# Mutating a nanobody against a Candida glutaredoxin-like protein

The target was a glutaredoxin-like protein from Candida, possibly one domain of a longer chain, and the binder was a 125-residue nanobody.

Target sequence: MQESSSDNMISMLTLKTITRGICNQARFKSTVSLKFFTKANCMLCTNANEILQQAISSPTVDQINLDLTKIDIMDPKNKEWFDKYCYDAPVLHIESPQDKVLKKHMHYFDKKQLVKDFQELESRNEST

Starting nanobody: QVQLVESGGGSVQAGGSLRLSCVASGDFPSLKLLGWFRQAPGKEREGVAALRKREGTTYYADSVKGRFTVSLDNAKNTVYLQMNSLKPEDTALYYCAADKVFSSRALEPINYDYWGQGTQVTVSA

Modelled complex:
Amino acid sequence: MQESSSDNMISMLTLKTITRGICNQARFKSTVSLKFFTKANCMLCTNANEILQQAISSPTVDQINLDLTKIDIMDPKNKEWFDKYCYDAPVLHIESPQDKVLKKHMHYFDKKQLVKDFQELESRNEST
Amino acid sequence: QVQLVESGGGSVQAGGSLRLSCVASGDFPSLKLLGWFRQAPGKEREGVAALRKREGTTYYADSVKGRFTVSLDNAKNTVYLQMNSLKPEDTALYYCAADKVFSSRALEPINYDYWGQGTQVTVSA
């Protein structure tokens, strides 16, 4: 009887250890999703990208997991975005993991505000 | 400032192998995404392979999976593309690319701000 109990205890500990290891790795970093709507031959878009890159390169942002997708609104496959943003590019969306837009920046970007928004949204993702 | 220089291109028979190298200079530590792209005459530039630098995650176009391998030598600031079982369809100008931010759409050229000048790969039947 006691030997059967000891075997069950070992099996339970092994399963817990594996589960904890996988969960710990998944929880070390939360991802902030970004969509940058841009177009060619657009000086505002070029300037906004430079400011975005400066914000991303900030020491406090460097440790945040960012996933940035750039979208050329002039590409025919992106007609939905052209219809929405043809007069407003550049546009940056900061999104939840469920693709919900949480923050929107348009036209002229500010480095300090971008950094604050990235940090704030990393905190929201952690709190579930 | 990041500069990328490709090398290792050339001519090879179908079924052969080549290894491309891309040496990065400048602010290599800031890079988070490294990629290989190719462009055949009259076609759009397409993603071939990419690597998330710190995490080591790799991405491959379906047309090259199992034949091509992307790798990194951090000590030499060098990204490699090992190309095995080459086909005439692999003939193209190959570009190294990099970016300071990760994108899960790692094979899309728009997500890369830094580009090399390209190295030609020609595969004869």

The site combined helical target residues (N49, Q53, I56, S57, D62) with strand residues (T38 and L66 through D72). The nanobody met it mostly through its CDR3 loop. Numbering runs sequentially along each chain rather than by an antibody scheme, and all mutations were in the nanobody.

Nothing here was measured: the structures, and the verdict on each variant's binding, came from a prediction model. Each step was built on the current lead and compared with it.

## Step 1: S104Q, R105T, N111Q

In CDR3, S104 hydrogen-bonded to target D67 through both backbone and side chain, R105 rested against target T69, and N111 hydrogen-bonded to target K70's backbone. Replacing all three was predicted to be severely damaging. The model could not place the variant reliably, leaving the cause unclear.

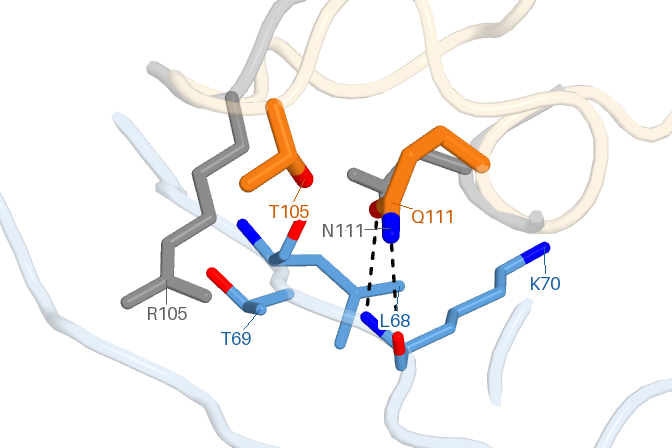
N111Q and R105T near target L68, T69 and K70, with old side chains gray, new ones orange and target residues blue. Dashes in these pictures mark polar contacts in a single prediction; only those that persist from model to model count as bonds in the text.

## Step 2: R52H, F102G, D113N

R52, in CDR2, grazed target N65. In CDR3, F102 lay against target D67 and paired backbones with target L68, while D113 formed a salt bridge with target K70. This variant was less likely to bind, by the model. G102 kept the backbone bond, but H52 lost contact and neutral N113 only brushed K70. The bridge from CDR1's K32 to target D62 also broke, so lost charge pairing may have contributed.

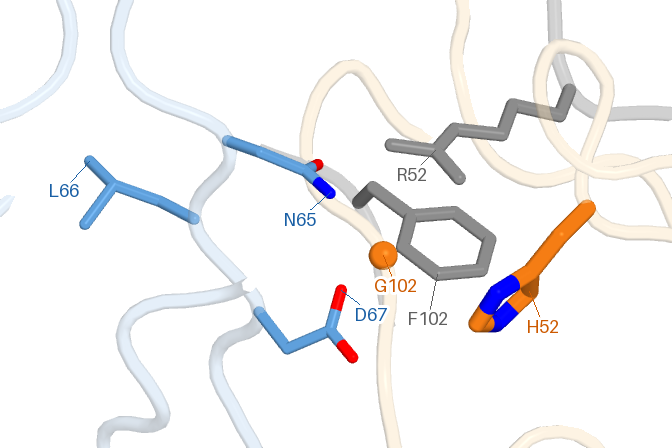
F102G and R52H beside target N65, L66 and D67.

## Step 3: A106Y, N111H, D113Y

A106, in CDR3, had no stable contact, while N111 and D113 both held target K70. The combination was predicted to be advantageous and became the current lead. H111 retained the backbone hydrogen bond and added packing against target T69 and K70, but neither tyrosine found a steady partner. That packing might have helped, though no single mutation could be credited.

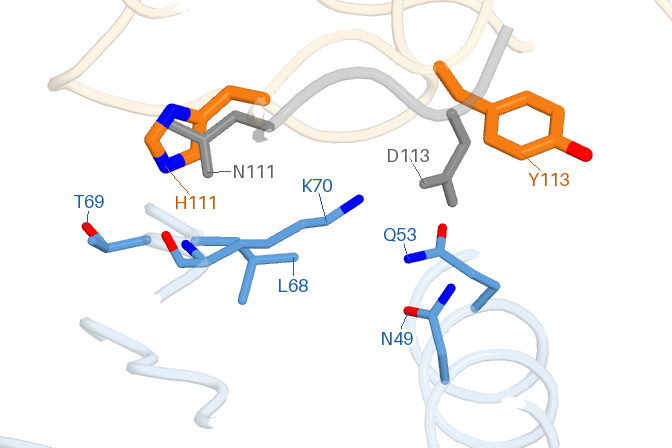
N111H and D113Y with target N49, Q53 and L68 through K70.

## Step 4: K32Q, F102Y, I110A

K32 bound target D62 by a salt bridge and a hydrogen bond to its backbone. F102 paired with target L68, and CDR3's I110 leaned on target K70. By the model, binding became far less likely. No dependable pose emerged, although losing a charge and a hydrophobic side chain together could explain the drop.

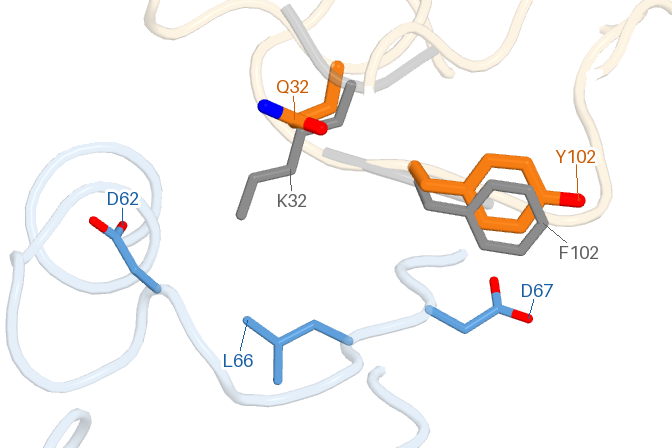
F102Y and K32Q near target D62, L66 and D67.

## Step 5: F102E, S104T

F102 and S104 hydrogen-bonded to neighboring target strand residues, L68 and D67. The pair of mutations was predicted to be very damaging, and the docking was uncertain. Glutamate may have been repelled by D67, or threonine's extra methyl may have crowded the strand.

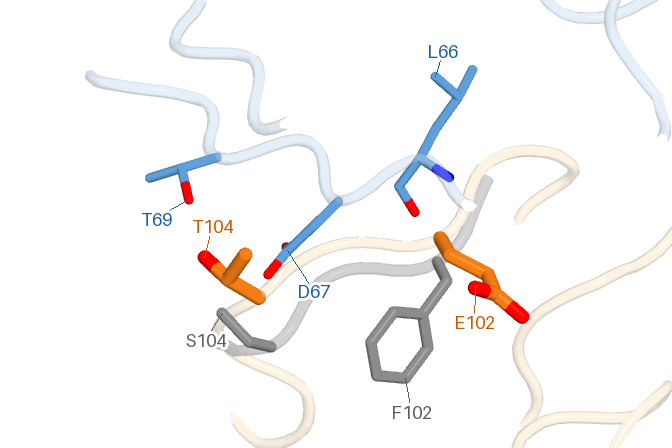
S104T and F102E overlaid on the earlier pose, with target L66, D67 and T69.

## Step 6: R105G, H111N

R105 only skimmed target T69, while H111 packed against target T69 and K70 and bonded to the latter's backbone. These mutations were predicted to be tolerated, with essentially no change, and the lead stayed. N111 kept the hydrogen bond without the packing, suggesting that neither larger side chain was essential.

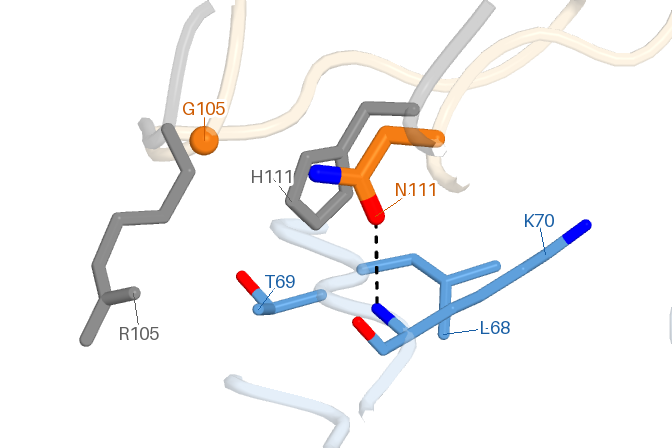
H111N and R105G alongside target L68, T69 and K70.

## Step 7: Y113D

Y113 had no lasting contact with the target. Restoring aspartate made binding less likely, by the model. The salt bridge with target K70 returned, so the contacts did not explain the result.

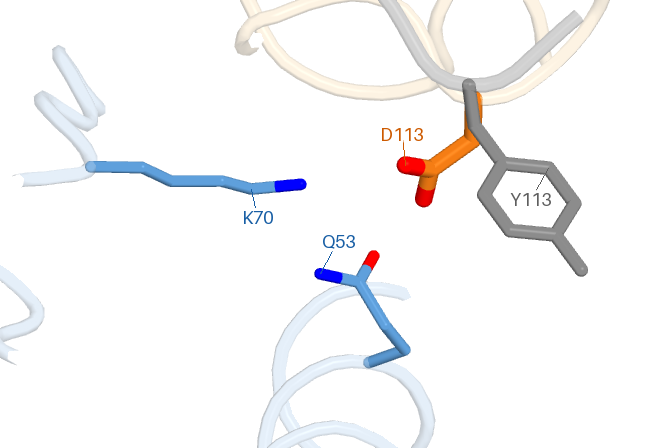
Y113D with target Q53 and K70.

## Step 8: R52H

R52 made only glancing contact with target N65. Histidine here was predicted to be damaging. It lost that contact, although nanobody R54 gained a hydrogen bond to N65. Arginine's positive charge may suit a surface carrying target D62 and D67, even without a direct bridge.

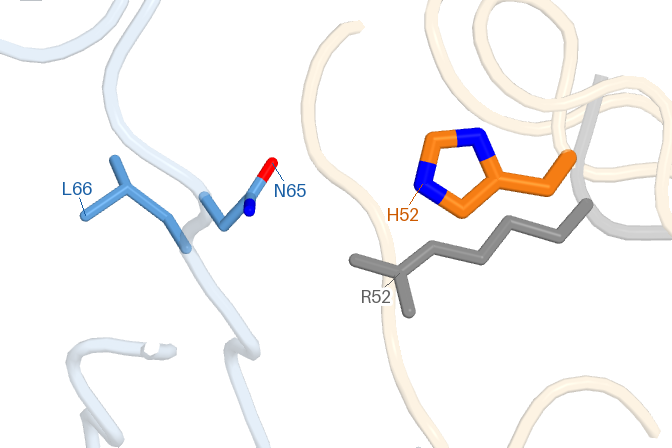
R52H near target N65 and L66.

## Step 9: D99S, H111N

D99, in CDR3, brushed target K70, and H111 both packed and hydrogen-bonded there. The resulting nanobody was more likely to bind, by the model, and took over as the current lead. S99 had no steady contact, and N111 kept just the backbone bond.

Since H111N had been part of a neutral pair in step 6, D99S was the likelier contributor, perhaps through the loop's shape or charge, but it was never tested alone. In this lead, nanobody R54 bridged to target D62 and Y113 rested on target Q53.

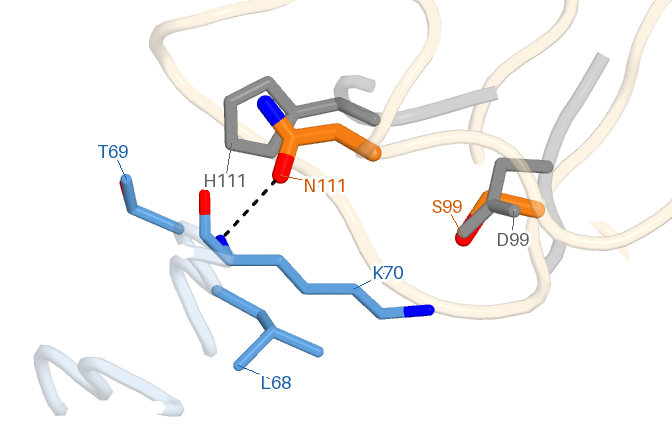
H111N and D99S beside target L68, T69 and K70.

## Step 10: K32E, R52Q, I110M

K32 gripped target D62, R52 grazed target N65, and I110 packed against target K70 and D72. The model predicted heavy damage. M110 extended its packing to target I71, but E32 and Q52 had no stable partners, and nanobody R54 lost its bridge to D62. Removing positive charges and adding a negative one probably suited this acidic patch poorly.

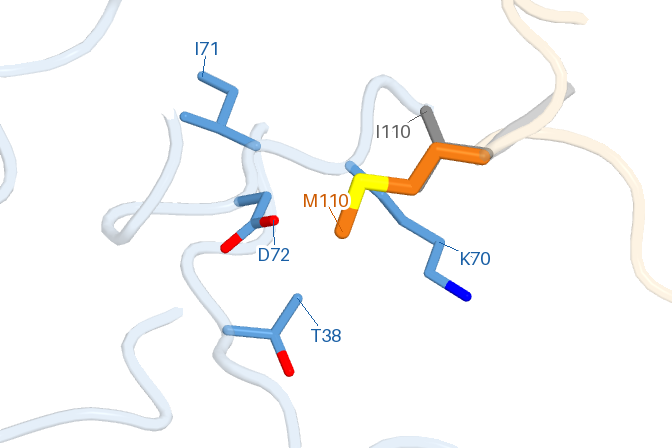
I110M with target T38, K70, I71 and D72.

## Step 11: R54D, I110D

R54, in CDR2, was paired with target D62, and I110 lay across target K70 and D72. With aspartate at both positions, the model rated binding much less likely and gave no trustworthy pose. Each mutation put a negative charge where an acidic target residue had been in contact, making repulsion plausible.

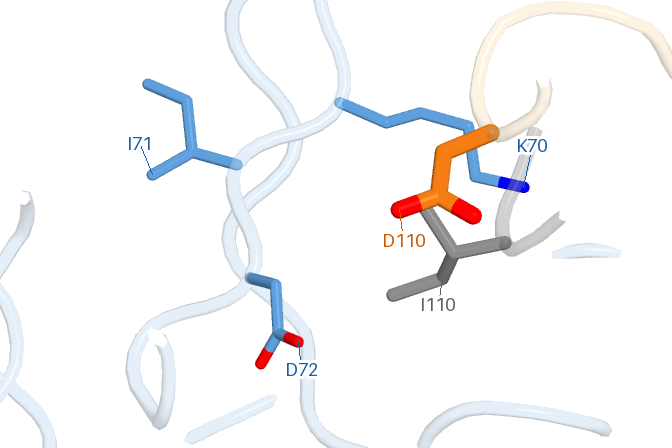
I110D near target K70, I71 and D72.

## Step 12: S99D, Y106S, Y113D

Neither S99 nor Y106 touched the target steadily, while Y113 sat against target Q53. Together, the mutations were predicted to be damaging. D113 bonded to target N49 and K70, and D99 brushed K70, but the pose shifted and nanobody R54 let go of target D62. This variant was nearly the starting sequence again, hinting that positions 99 and 106 mattered indirectly.

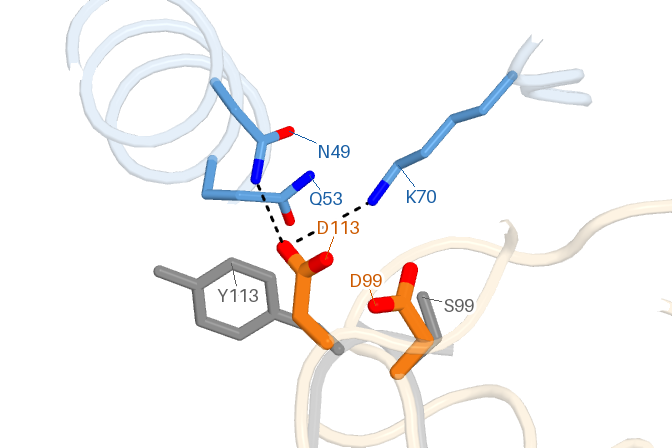
Y113D and S99D with target N49, Q53 and K70.

## Step 13: S104Y

S104 was hydrogen-bonded to target D67 through backbone and side chain. Tyrosine alone made the nanobody far less likely to bind, by the model. Y104 lost those bonds and merely skimmed target T69, while nanobody K32 and R54 both released target D62. The ring was probably too bulky to sit against the strand as serine had.

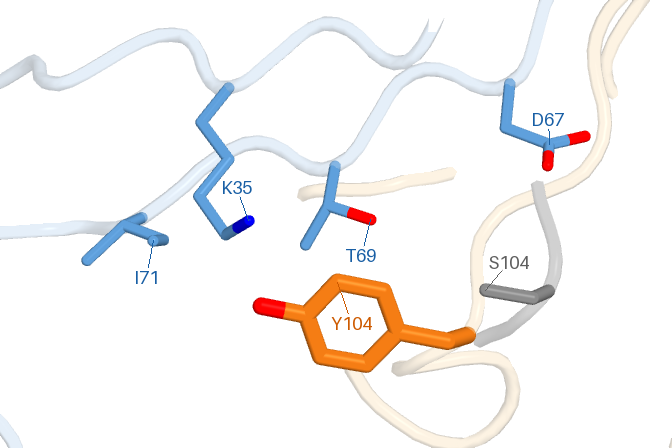
S104Y among target K35, D67, T69 and I71.

## Step 14: F102Y, I110S, Y113D

F102 paired with target L68, I110 covered target K70 and D72, and Y113 touched target Q53. This set was predicted to be strongly damaging. Yet Y102 kept its backbone bond, S110 hydrogen-bonded to K70's backbone, and D113 reached target N49, Q53 and K70. Nanobody R54's bridge was lost, and the new polar contacts may have been a poor exchange for isoleucine's packing.

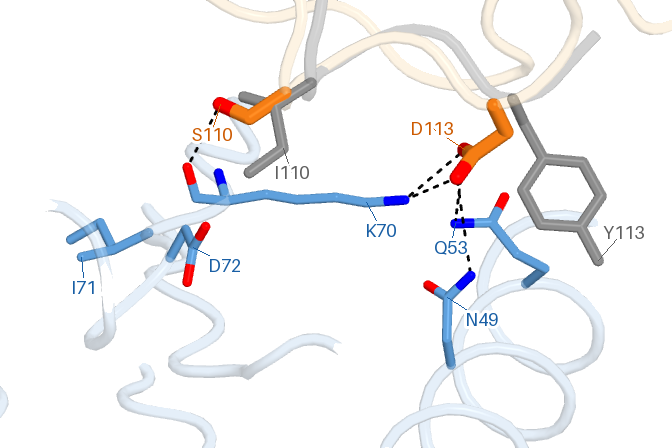
Y113D and I110S with target N49, Q53 and K70 through D72.

## Step 15: F102G

In the current lead, F102's only steady contact was its backbone bond to target L68. Removing the ring sharply lowered the likelihood of binding, by the model. That bond survived, but nanobody S104 lost its backbone bond to target D67, and nanobody K32 and R54 lost their bridges to target D62. A new bridge from nanobody R52 to D67 did not compensate. Phenylalanine may have held the loop in shape, which flexible glycine would do poorly.

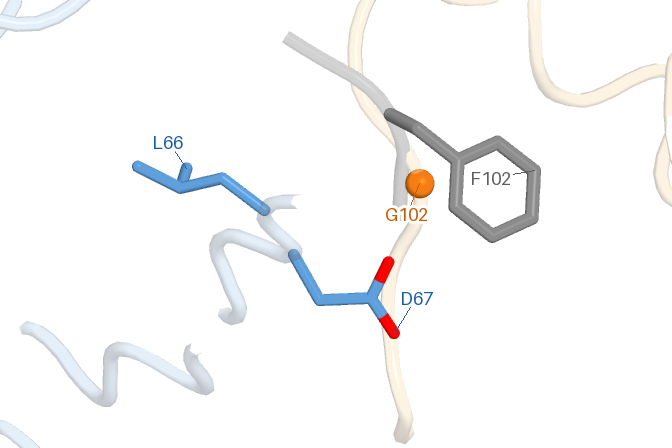
F102G beside target L66 and D67.

## Step 16: S104T, Y113M

S104 held target D67, and Y113 lay against target Q53. The predicted damage was large. The pose moved, with T104 bonding to target T69 instead of D67 and M113 finding no steady partner. The bridges to target D62 also disappeared. Even one extra methyl may have pushed the loop along the strand, though threonine was never tried alone.

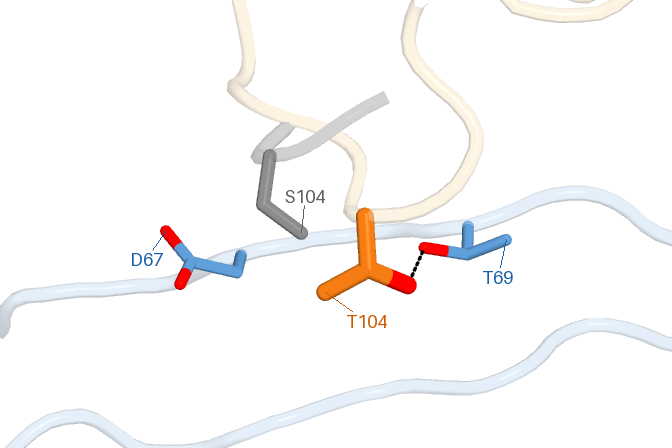
S104T with target D67 and T69.

## Step 17: K32Y, F102N, S103Y

K32 anchored to target D62, while F102 and its CDR3 neighbor S103 both hydrogen-bonded to target L68's backbone. By the model, this variant was much less likely to bind. Its placement was unreliable, but disturbing the charge pair and the strand contacts at once was a plausible cause.

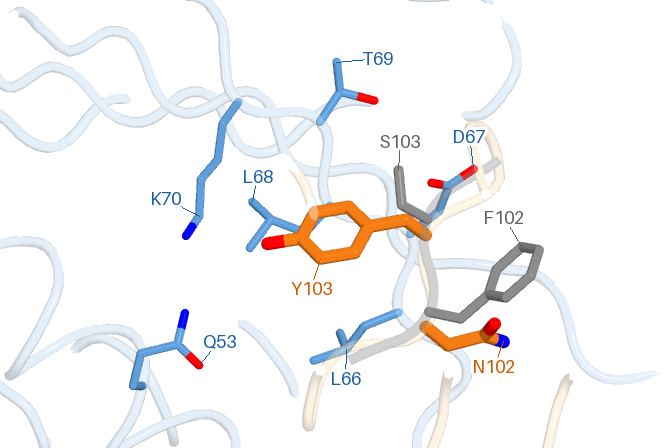
S103Y and F102N overlaid on the earlier pose, with target Q53 and L66 through K70.

## Step 18: Y113D

Y113 packed against target Q53 in a lead that carried S99 and N111. Aspartate was predicted to be advantageous, and the variant became the current lead. D113 formed its salt bridge with target K70 and nanobody F102 regained packing on target D67, although nanobody R54 lost its bridge.

The same mutation had been predicted to be damaging in step 7, alongside D99 and H111. Perhaps D113 worked better without a second aspartate near K70, but position 111 differed too.

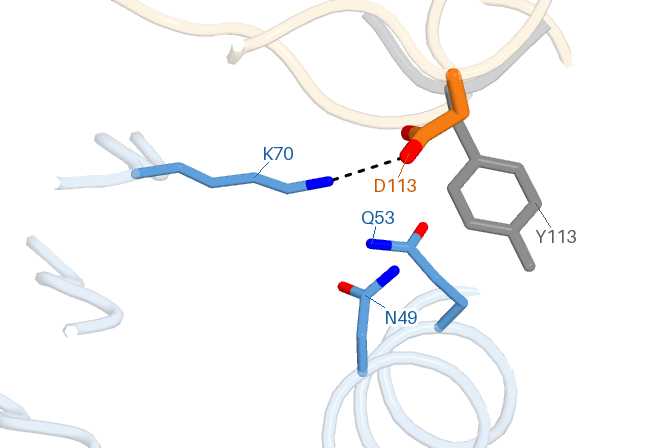
Y113D near target N49, Q53 and K70.

## The resulting design

The step 18 variant was the best overall, with a confidently modelled interface and a far higher predicted likelihood of binding than the start. It differed only by D99S and A106Y, and neither position had shown a steady target contact once mutated, so their effect was presumably indirect.

Final nanobody: QVQLVESGGGSVQAGGSLRLSCVASGDFPSLKLLGWFRQAPGKEREGVAALRKREGTTYYADSVKGRFTVSLDNAKNTVYLQMNSLKPEDTALYYCAASKVFSSRYLEPINYDYWGQGTQVTVSA

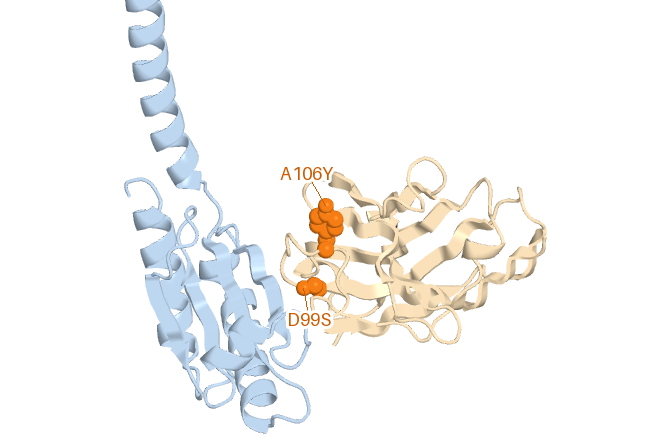
The whole final complex, with the target pale blue, the nanobody pale orange and side chains that differ from the start as orange spheres.

## What this target wants from a binder

The predictions favored a CDR3 lying along the target's strand. Nanobody V101 supplied hydrophobic packing against target I56, L66 and L68, while F102, S103 and S104 hydrogen-bonded to target L68 and D67. Single mutations supported keeping phenylalanine at 102 and a small serine at 104. Further along, the favored design had hydrophobic I110 against target K70 and D72, and a hydrogen-bond donor at 111 for K70's backbone. Position 105 appeared more forgiving.

The predictions also favored complementary charges: nanobody K32 facing target D62, R52 kept nearby, and D113 facing target K70 when accompanied by S99 and N111. They argued against glycine at 102 and bulk at 104 and, less directly, against acidic residues at 32 or 54 and small or polar ones at 110.